Mutating a minibinder against a TNase-like domain-containing protein

The target is a TNase-like domain-containing protein from Hyphomicrobiales, or possibly one domain of it.

Target sequence: MMLAAGMLLVAATTLASDPPFRASPTQRPLPASYPDSLAATFSICGEARRATCVVDGDTFWHLRVKIRIADIDAPELSPPHCETERMKGEAAKRRLLDLLNAGPFSLVAADRDEDRLGCKLRVVRRAGHSLGAPLIAEGLARPWGGPRRNWCD

Starting binder sequence: MKKLEKRAKKIEKDLTPEERKEFEEYLESARIVKRELERLKADEIIIIIKYDKNGKPYKALIYLVKGNTIVFEAEQKVKPEFALMFQLLLQ

Predicted starting complex, target first:
Amino acid sequence: MMLAAGMLLVAATTLASDPPFRASPTQRPLPASYPDSLAATFSICGEARRATCVVDGDTFWHLRVKIRIADIDAPELSPPHCETERMKGEAAKRRLLDLLNAGPFSLVAADRDEDRLGCKLRVVRRAGHSLGAPLIAEGLARPWGGPRRNWCD
Amino acid sequence: MKKLEKRAKKIEKDLTPEERKEFEEYLESARIVKRELERLKADEIIIIIKYDKNGKPYKALIYLVKGNTIVFEAEQKVKPEFALMFQLLLQ
Repeated sequence: MMLAAGMLLVAATTLASDPPFRASPTQRPLPASYPDSLAATFSICGEARRATCVVDGDTFWHLRVKIRIADIDAPELSPPHCETERMKGEAAKRRLLDLLNAGPFSLVAADRDEDRLGCKLRVVRRAGHSLGAPLIAEGLARPWGGPRRNWCD
Repeated sequence: MKKLEKRAKKIEKDLTPEERKEFEEYLESARIVKRELERLKADEIIIIIKYDKNGKPYKALIYLVKGNTIVFEAEQKVKPEFALMFQLLLQ
């Protein structure tokens, strides 16, 4: 009797205090796709809090976490090696800002969790496509792990 | 499991004592998910952050996947400042 009432209370009625964590086994088909769920209005770092801002063309802060985009390499700004690298690095930073602000995105794990500097390594995707791809296509970043040329030719 | 604890320690370095106490609840939830992932031999974790009307994260949905089947599901209430930290513990 009391066990049945207790089960009905847990299963059928949520009282004034919901538990912060709930979990259950299940057996359901995986949907064909899941929506991109992360969204925010990003700024350029330096004048905003370190909560949600773009550092450069491959590095940004979101919700107090520093993320390095794992599949690209953007021009260096700290310091740049030449004026061409500076100009492309500034353009890459603004382009990443615009890409992140254009809509929801997802973070996908990379081979490693963090780089040597403690940044979280993640690929940023929207609708199944890397947001690094436009940066590469526009000449503002290069694929990670590919042939390296400096930006100063 | 050791990867989870290493990740948690790195996150905790940047938290105040009050935040660390609150973060422990998220860490315990993550431990439950990781134990189920190992027990069920799941291939993948899917995490979906839900946002309220004001654009603030309020809940994480967690699915453990084996093949083409969801074999475990969970919900975690999140505050905005912990939502991504919780996701990254699990990824």

All structures and outcomes described here are computed predictions, and none has been verified by measurement.

In the first trial, Phe72 to Ser in the binder is predicted to produce much looser binding than the starting design, which is the running best. Phe72 lies in the binder's third strand and rests against target Ala23 and Ser24. Serine hydrogen bonds to the backbone of Ser24 but gives up that packing, and a small polar group probably cannot replace the surface an aromatic ring buries. Phe72 stays.

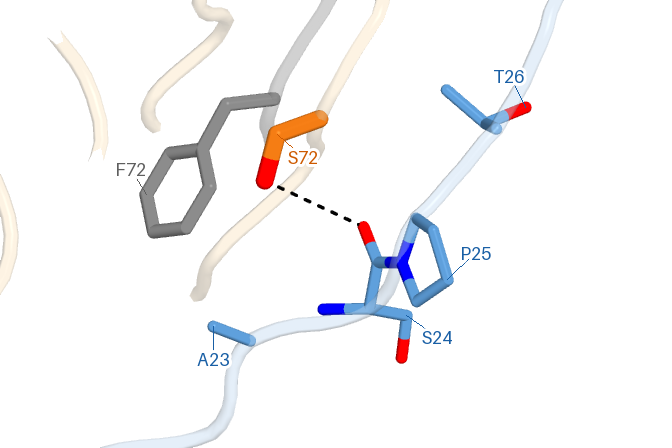
Phe72 to Ser near target Ala23, Ser24, Pro25 and Thr26, with the old side chain in gray, the new one in orange and the target's residues in blue. These views use one predicted model apiece and draw its polar contacts as dashes; only those that persist from model to model count as bonds in the text.

The binder bearing Tyr51 to Leu is expected to stick to the target far worse than the running best. In the first strand, Tyr51 leans on target Leu38 and hydrogen bonds to the backbone of Ala39. With leucine, the binder has no reliable modelled placement. The site may need tyrosine's pairing of a flat ring with a polar tip, so it is retained.

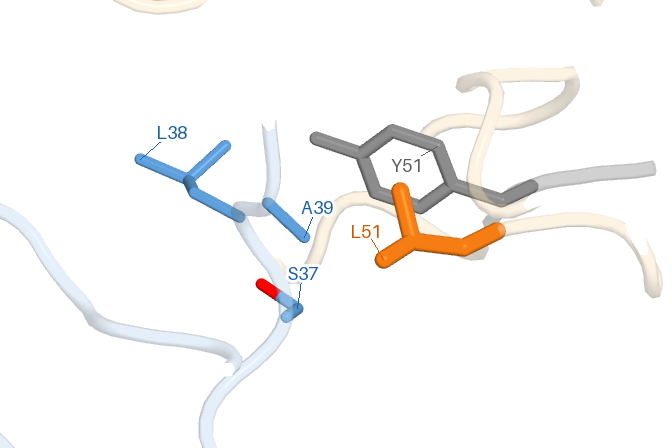
Tyr51 to Leu beside target Ser37, Leu38 and Ala39.

The bottom line on Asn68 to Lys is improved predicted binding. This binder loop residue makes a backbone-to-backbone hydrogen bond with target Leu30 both before and after. Elsewhere, binder Lys77 gains packing and a salt bridge with target Asp18. That new charge pair may help, though the contacts do not show how a change at 68 brings it about. The Lys68 design becomes the running best.

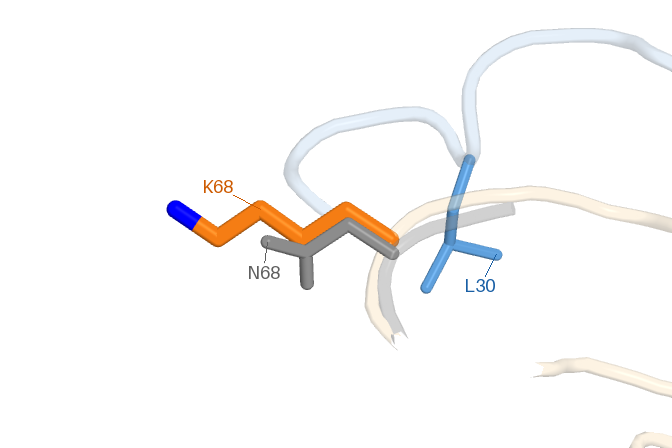
Asn68 to Lys beside target Leu30.

The Ile49 to Leu variant is modelled as associating with the target more readily than the running best. Either residue, in the binder's first strand, forms a backbone hydrogen bond to target Ser37 and sits against Leu38. Binder Gln91 loses its hydrogen bond to target Arg122, so the contacts do not explain the gain. Leucine, which branches farther from the backbone, may simply fit better. It is carried forward alongside Lys68.

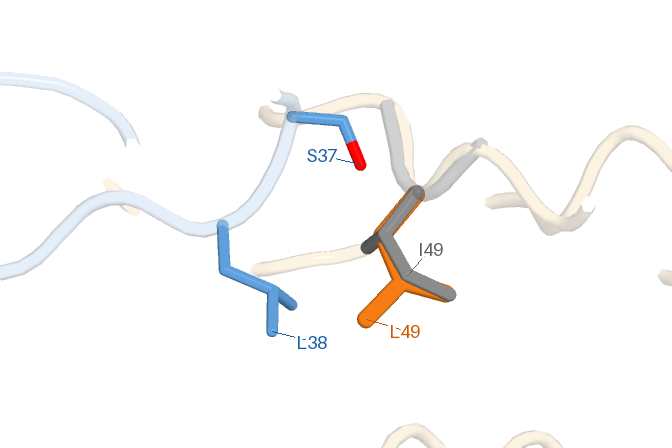
Ile49 to Leu beside target Ser37 and Leu38.

Lys68 to Phe, compared with the running best, gives much looser predicted binding. The backbone hydrogen bond to target Leu30 survives, and the ring finds no new partner. The contacts leave the drop unexplained, although a hydrophobic side chain may be ill suited to this binder loop. Lys68 remains.

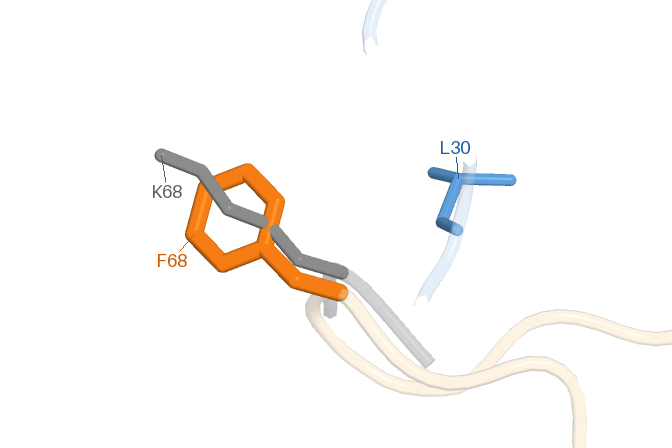
Lys68 to Phe beside target Leu30.

With Glu81 to Ile, the binder is predicted to hold the target far less well than the running best. Glu81, in the third helix, only grazes target Arg64, and isoleucine makes no lasting contact. Farther away, binder Leu49 loses its backbone hydrogen bond to target Ser37, while binder Arg7 stops packing against target Asp113 and no longer lies near the similarly charged Lys120. Such scattered changes suggest that the whole binder shifts. The mutation is dropped.

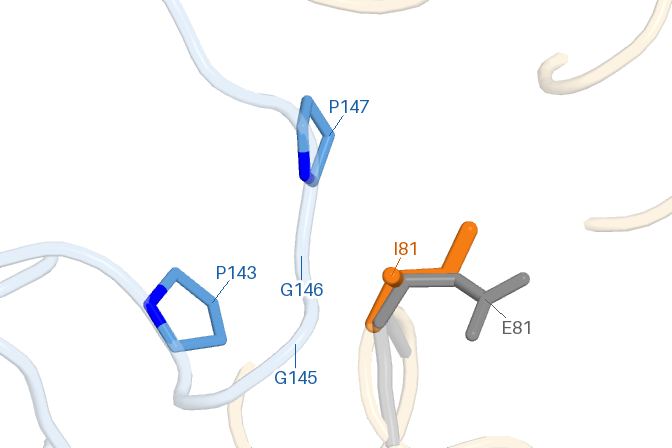
Glu81 to Ile, with the old binder laid onto the new pose and target Pro143, Gly145, Gly146 and Pro147 drawn.

For Ile70 to Tyr, the computed result is much poorer binding than the running best. Ile70, in the third strand, nestles against target Thr26 and Leu30 and shares a backbone hydrogen bond with Arg28. Tyrosine keeps that bond and the Leu30 contact but trades Thr26 for Pro31, and binder Thr69 now touches target Arg28. Meanwhile, binder Leu88 comes away from target Arg122, and binder Gln91 loses its hydrogen bond to the backbone of target Leu107. The larger ring may nudge the binder out of position, so Ile70 is kept.

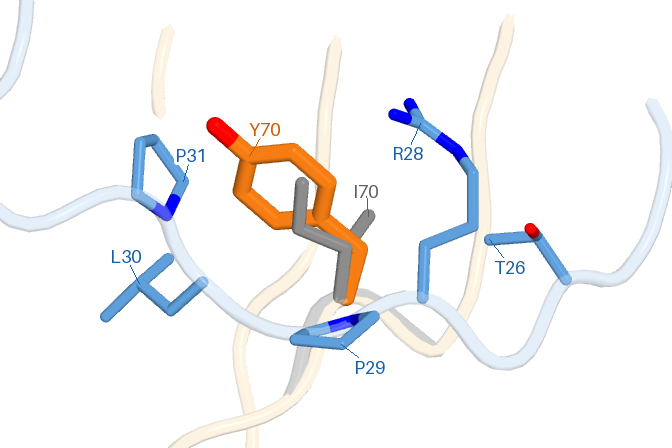
Ile70 to Tyr among target Thr26, Arg28, Pro29, Leu30 and Pro31.

The Gln91 to Lys variant is expected to associate far less readily than the running best. Gln91, at the binder's C terminus, hydrogen bonds to the backbone of target Leu107. The lysine variant yields no dependable pose, perhaps because it brings a positive charge close to target Arg122. Gln91 stays.

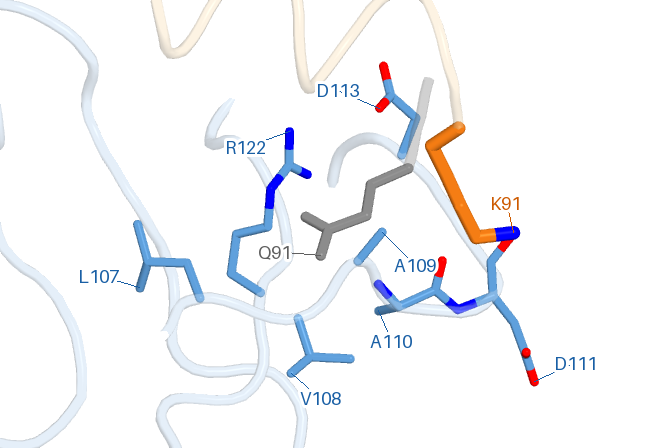
Gln91 to Lys near target Leu107, Val108, Ala109, Asp113 and Arg122.

Ala83 to Lys in the binder is predicted to produce much looser binding than the running best. Ala83, in the third helix, has no persistent contact with the target, yet with lysine the complex cannot be modelled with confidence. No lost contact accounts for this. A long, charged side chain might disturb the helix that carries the neighboring Leu84 to the target. Alanine is retained.

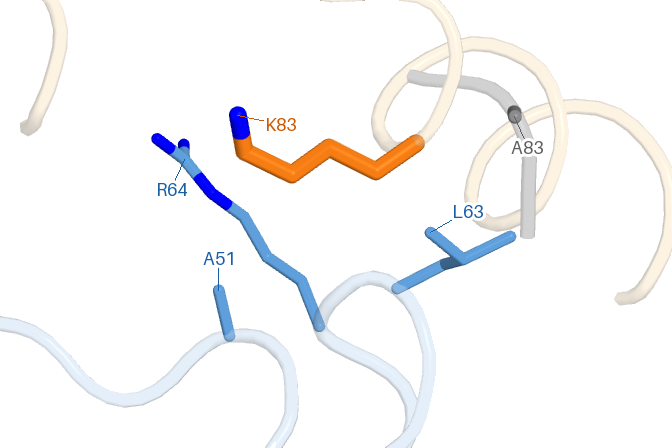
Ala83 to Lys near target Ala51, Leu63 and Arg64.

The binder bearing Tyr51 to Arg is computed to stick far worse than the running best. Tyrosine rests on target Leu38 in the running best, whereas arginine leaves the binder's placement uncertain. Neither hydrophobic leucine nor long, hydrogen-bonding arginine substitutes here, which suggests that the aromatic ring matters. Tyr51 is kept.

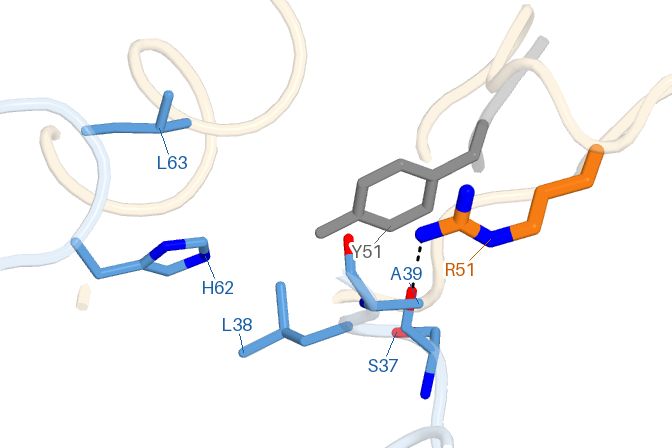
Tyr51 to Arg near target Ser37, Leu38, Ala39, His62 and Leu63.

Leu84 to Lys comes down to much poorer predicted binding. From the binder's third helix, Leu84 presses against target His62, Leu63 and Val65, and with lysine no trustworthy pose emerges. Burying a charge in this largely nonpolar patch is probably costly. The running best is unchanged.

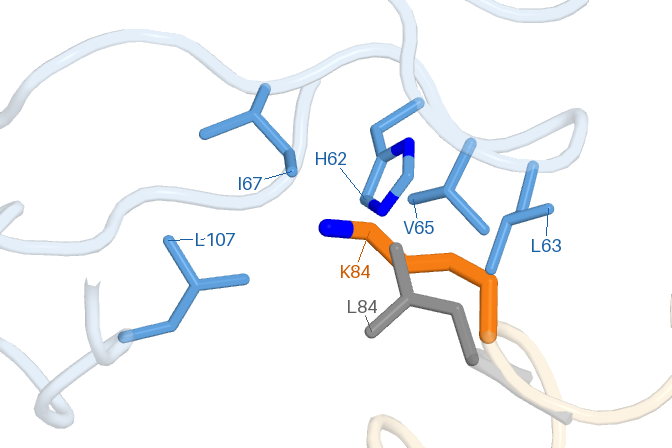
Leu84 to Lys, with the variant laid onto the earlier design's pose, near target His62, Leu63, Val65, Ile67 and Leu107.

The Lys68 to Met variant is modelled as associating far less readily than the running best. Its backbone still bonds to target Leu30. Binder Gln91 even regains its hydrogen bond to target Arg122, and binder Arg7 is no longer close to the positive charges of target Lys120 and Arg122. These changes look helpful and do not explain the result. Methionine resembles lysine in shape but is uncharged, so this outcome, like that of phenylalanine, hints that polarity matters at 68. Lysine remains.

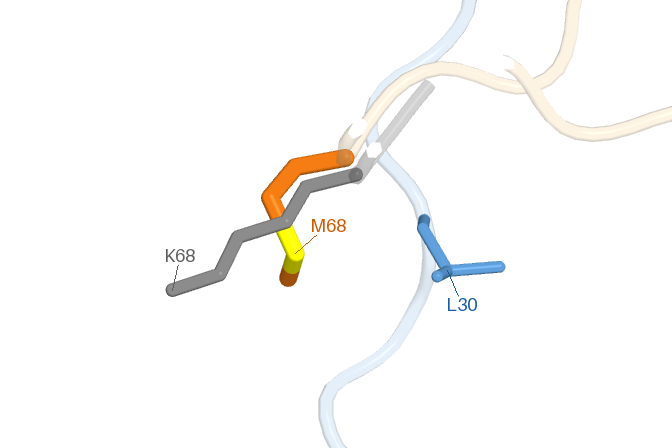
Lys68 to Met beside target Leu30.

Set against the running best, Glu44 to Val yields much looser computed binding. Glu44, in the binder's first strand, hydrogen bonds to target Tyr34. Valine's side chain cannot form such a bond, and the variant has no well-defined placement. The polar contact may help locate Tyr34 against the binder, and Glu44 is kept.

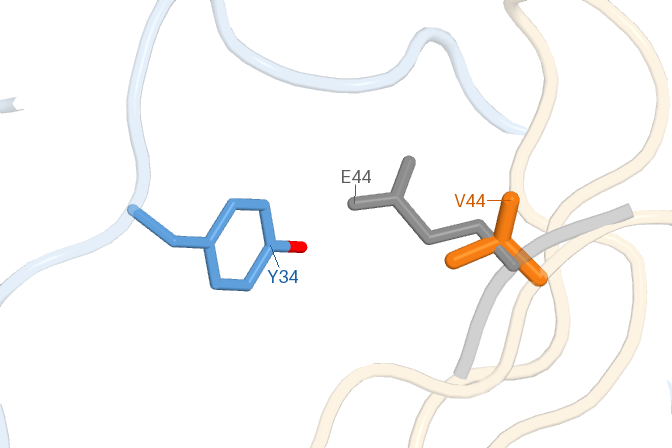
Glu44 to Val beside target Tyr34.

The binder bearing Asp14 to Leu is predicted to stick worse than the running best. In the first helix, both residues make only glancing contact with target Arg64, so the contacts say little. Removing a negative charge near that arginine could cost some longer-range attraction. Asp14 stays.

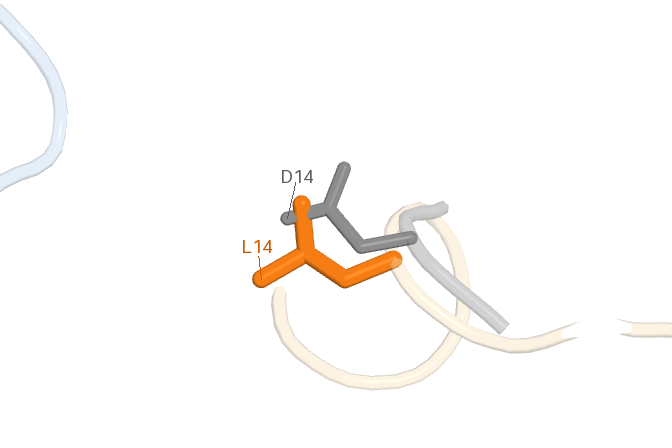
Asp14 to Leu, with no target residue close enough to be drawn.

The bottom line on Leu49 to Trp is improved predicted binding. Tryptophan preserves the backbone hydrogen bond to target Ser37 and the contact with Leu38, and it also lies against Ser37. Nearby, binder Tyr51 gains a hydrogen bond to the Ser37 backbone and packs against target Ala39. Binder Gln91 recovers its bond to target Arg122, and binder Arg7 no longer sits near target Lys120, though binder Leu88 loses touch with Arg122. The broad indole ring probably covers this target loop more fully than either aliphatic residue. The design with Trp49 and Lys68 becomes the running best.

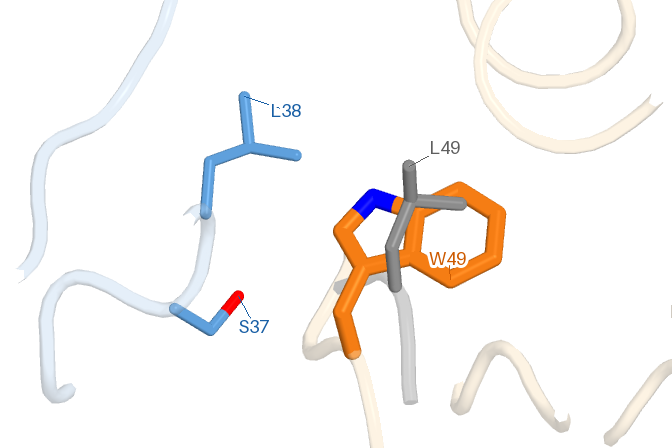
Leu49 to Trp beside target Ser37 and Leu38.

The Gln91 to Glu variant is expected to associate less readily than the running best. Glutamine now hydrogen bonds to both the target's Leu107 backbone and Arg122. Glutamate forms a salt bridge with Arg122 but loses the Leu107 bond, and binder Arg7 no longer packs against target Asp113. Since lysine also fares poorly, the site seems to prefer a neutral amide that can both donate and accept hydrogen bonds. Gln91 is retained.

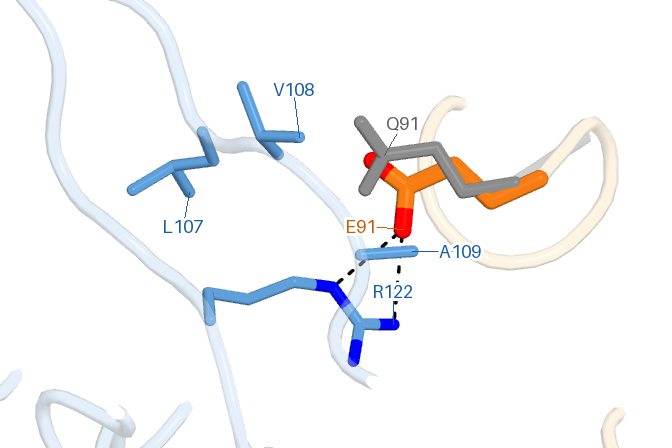
Gln91 to Glu near target Leu107, Val108, Ala109 and Arg122.

Lys68 to Val in the binder is predicted to produce much looser binding than the running best. Lys68 makes its backbone hydrogen bond to target Leu30, whereas the valine variant cannot be placed reliably. Valine joins phenylalanine and methionine in suggesting that this loop position is a poor home for hydrophobic side chains. Lys68 stays.

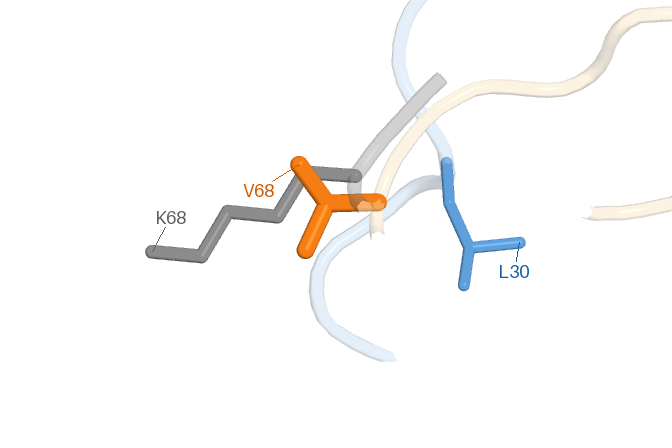
Lys68 to Val beside target Leu30.

The best design overall differs from the start by Asn68 to Lys and Ile49 to Trp, the latter reached by way of leucine. It is predicted to bind far better than the starting design, with a confidently modelled interface.

Final binder sequence: MKKLEKRAKKIEKDLTPEERKEFEEYLESARIVKRELERLKADEIIIIWKYDKNGKPYKALIYLVKGKTIVFEAEQKVKPEFALMFQLLLQ

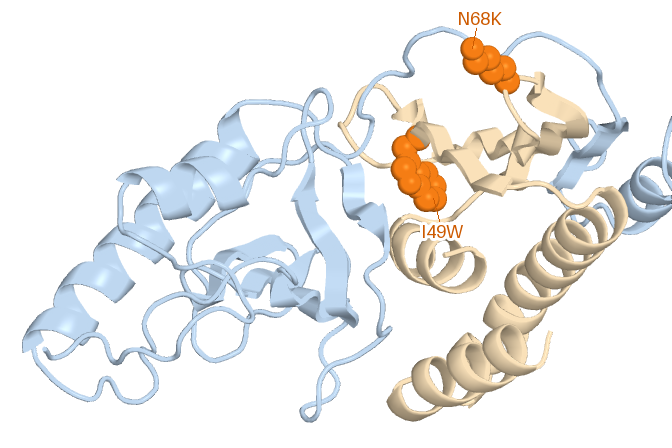
The whole final complex, with the target in pale blue, the binder in pale orange and the side chains that differ from the start, Trp49 and Lys68, as orange spheres.

The predictions favor a binder whose third strand and flanking residues, from 68 to 77, pair backbone to backbone with target residues Pro20 to Leu30. Along this stretch they favor lysine at binder position 68, compact hydrophobic isoleucine at 70 and an aromatic ring at 72. On the binder's first strand, they favor tryptophan at 49 and tyrosine at 51 against target Ser37 to Ala39, with glutamate at 44 for target Tyr34. The target's patch at His62, Leu63 and Val65 appears to want hydrophobic leucine at binder position 84, while target Leu107 and Arg122 suit neutral glutamine at 91.

Other modelled contacts were never mutated, so their importance is less certain. They include binder Ile32 and Val33 against target Phe21, and salt bridges from binder Arg7, Lys10, Glu19, Glu73 and Lys77 to target Asp113, Glu114, Arg64, Arg28 and Asp18, respectively.

In the binder, the predictions disfavor hydrophobic residues at 68, a bulky ring at 70, loss of the rings at 51 and 72, lysine at 83 or 84, and either charge at 91. They also disfavor hydrophobic replacements for Asp14, Glu44 and Glu81, even where the original residue hardly reaches the target.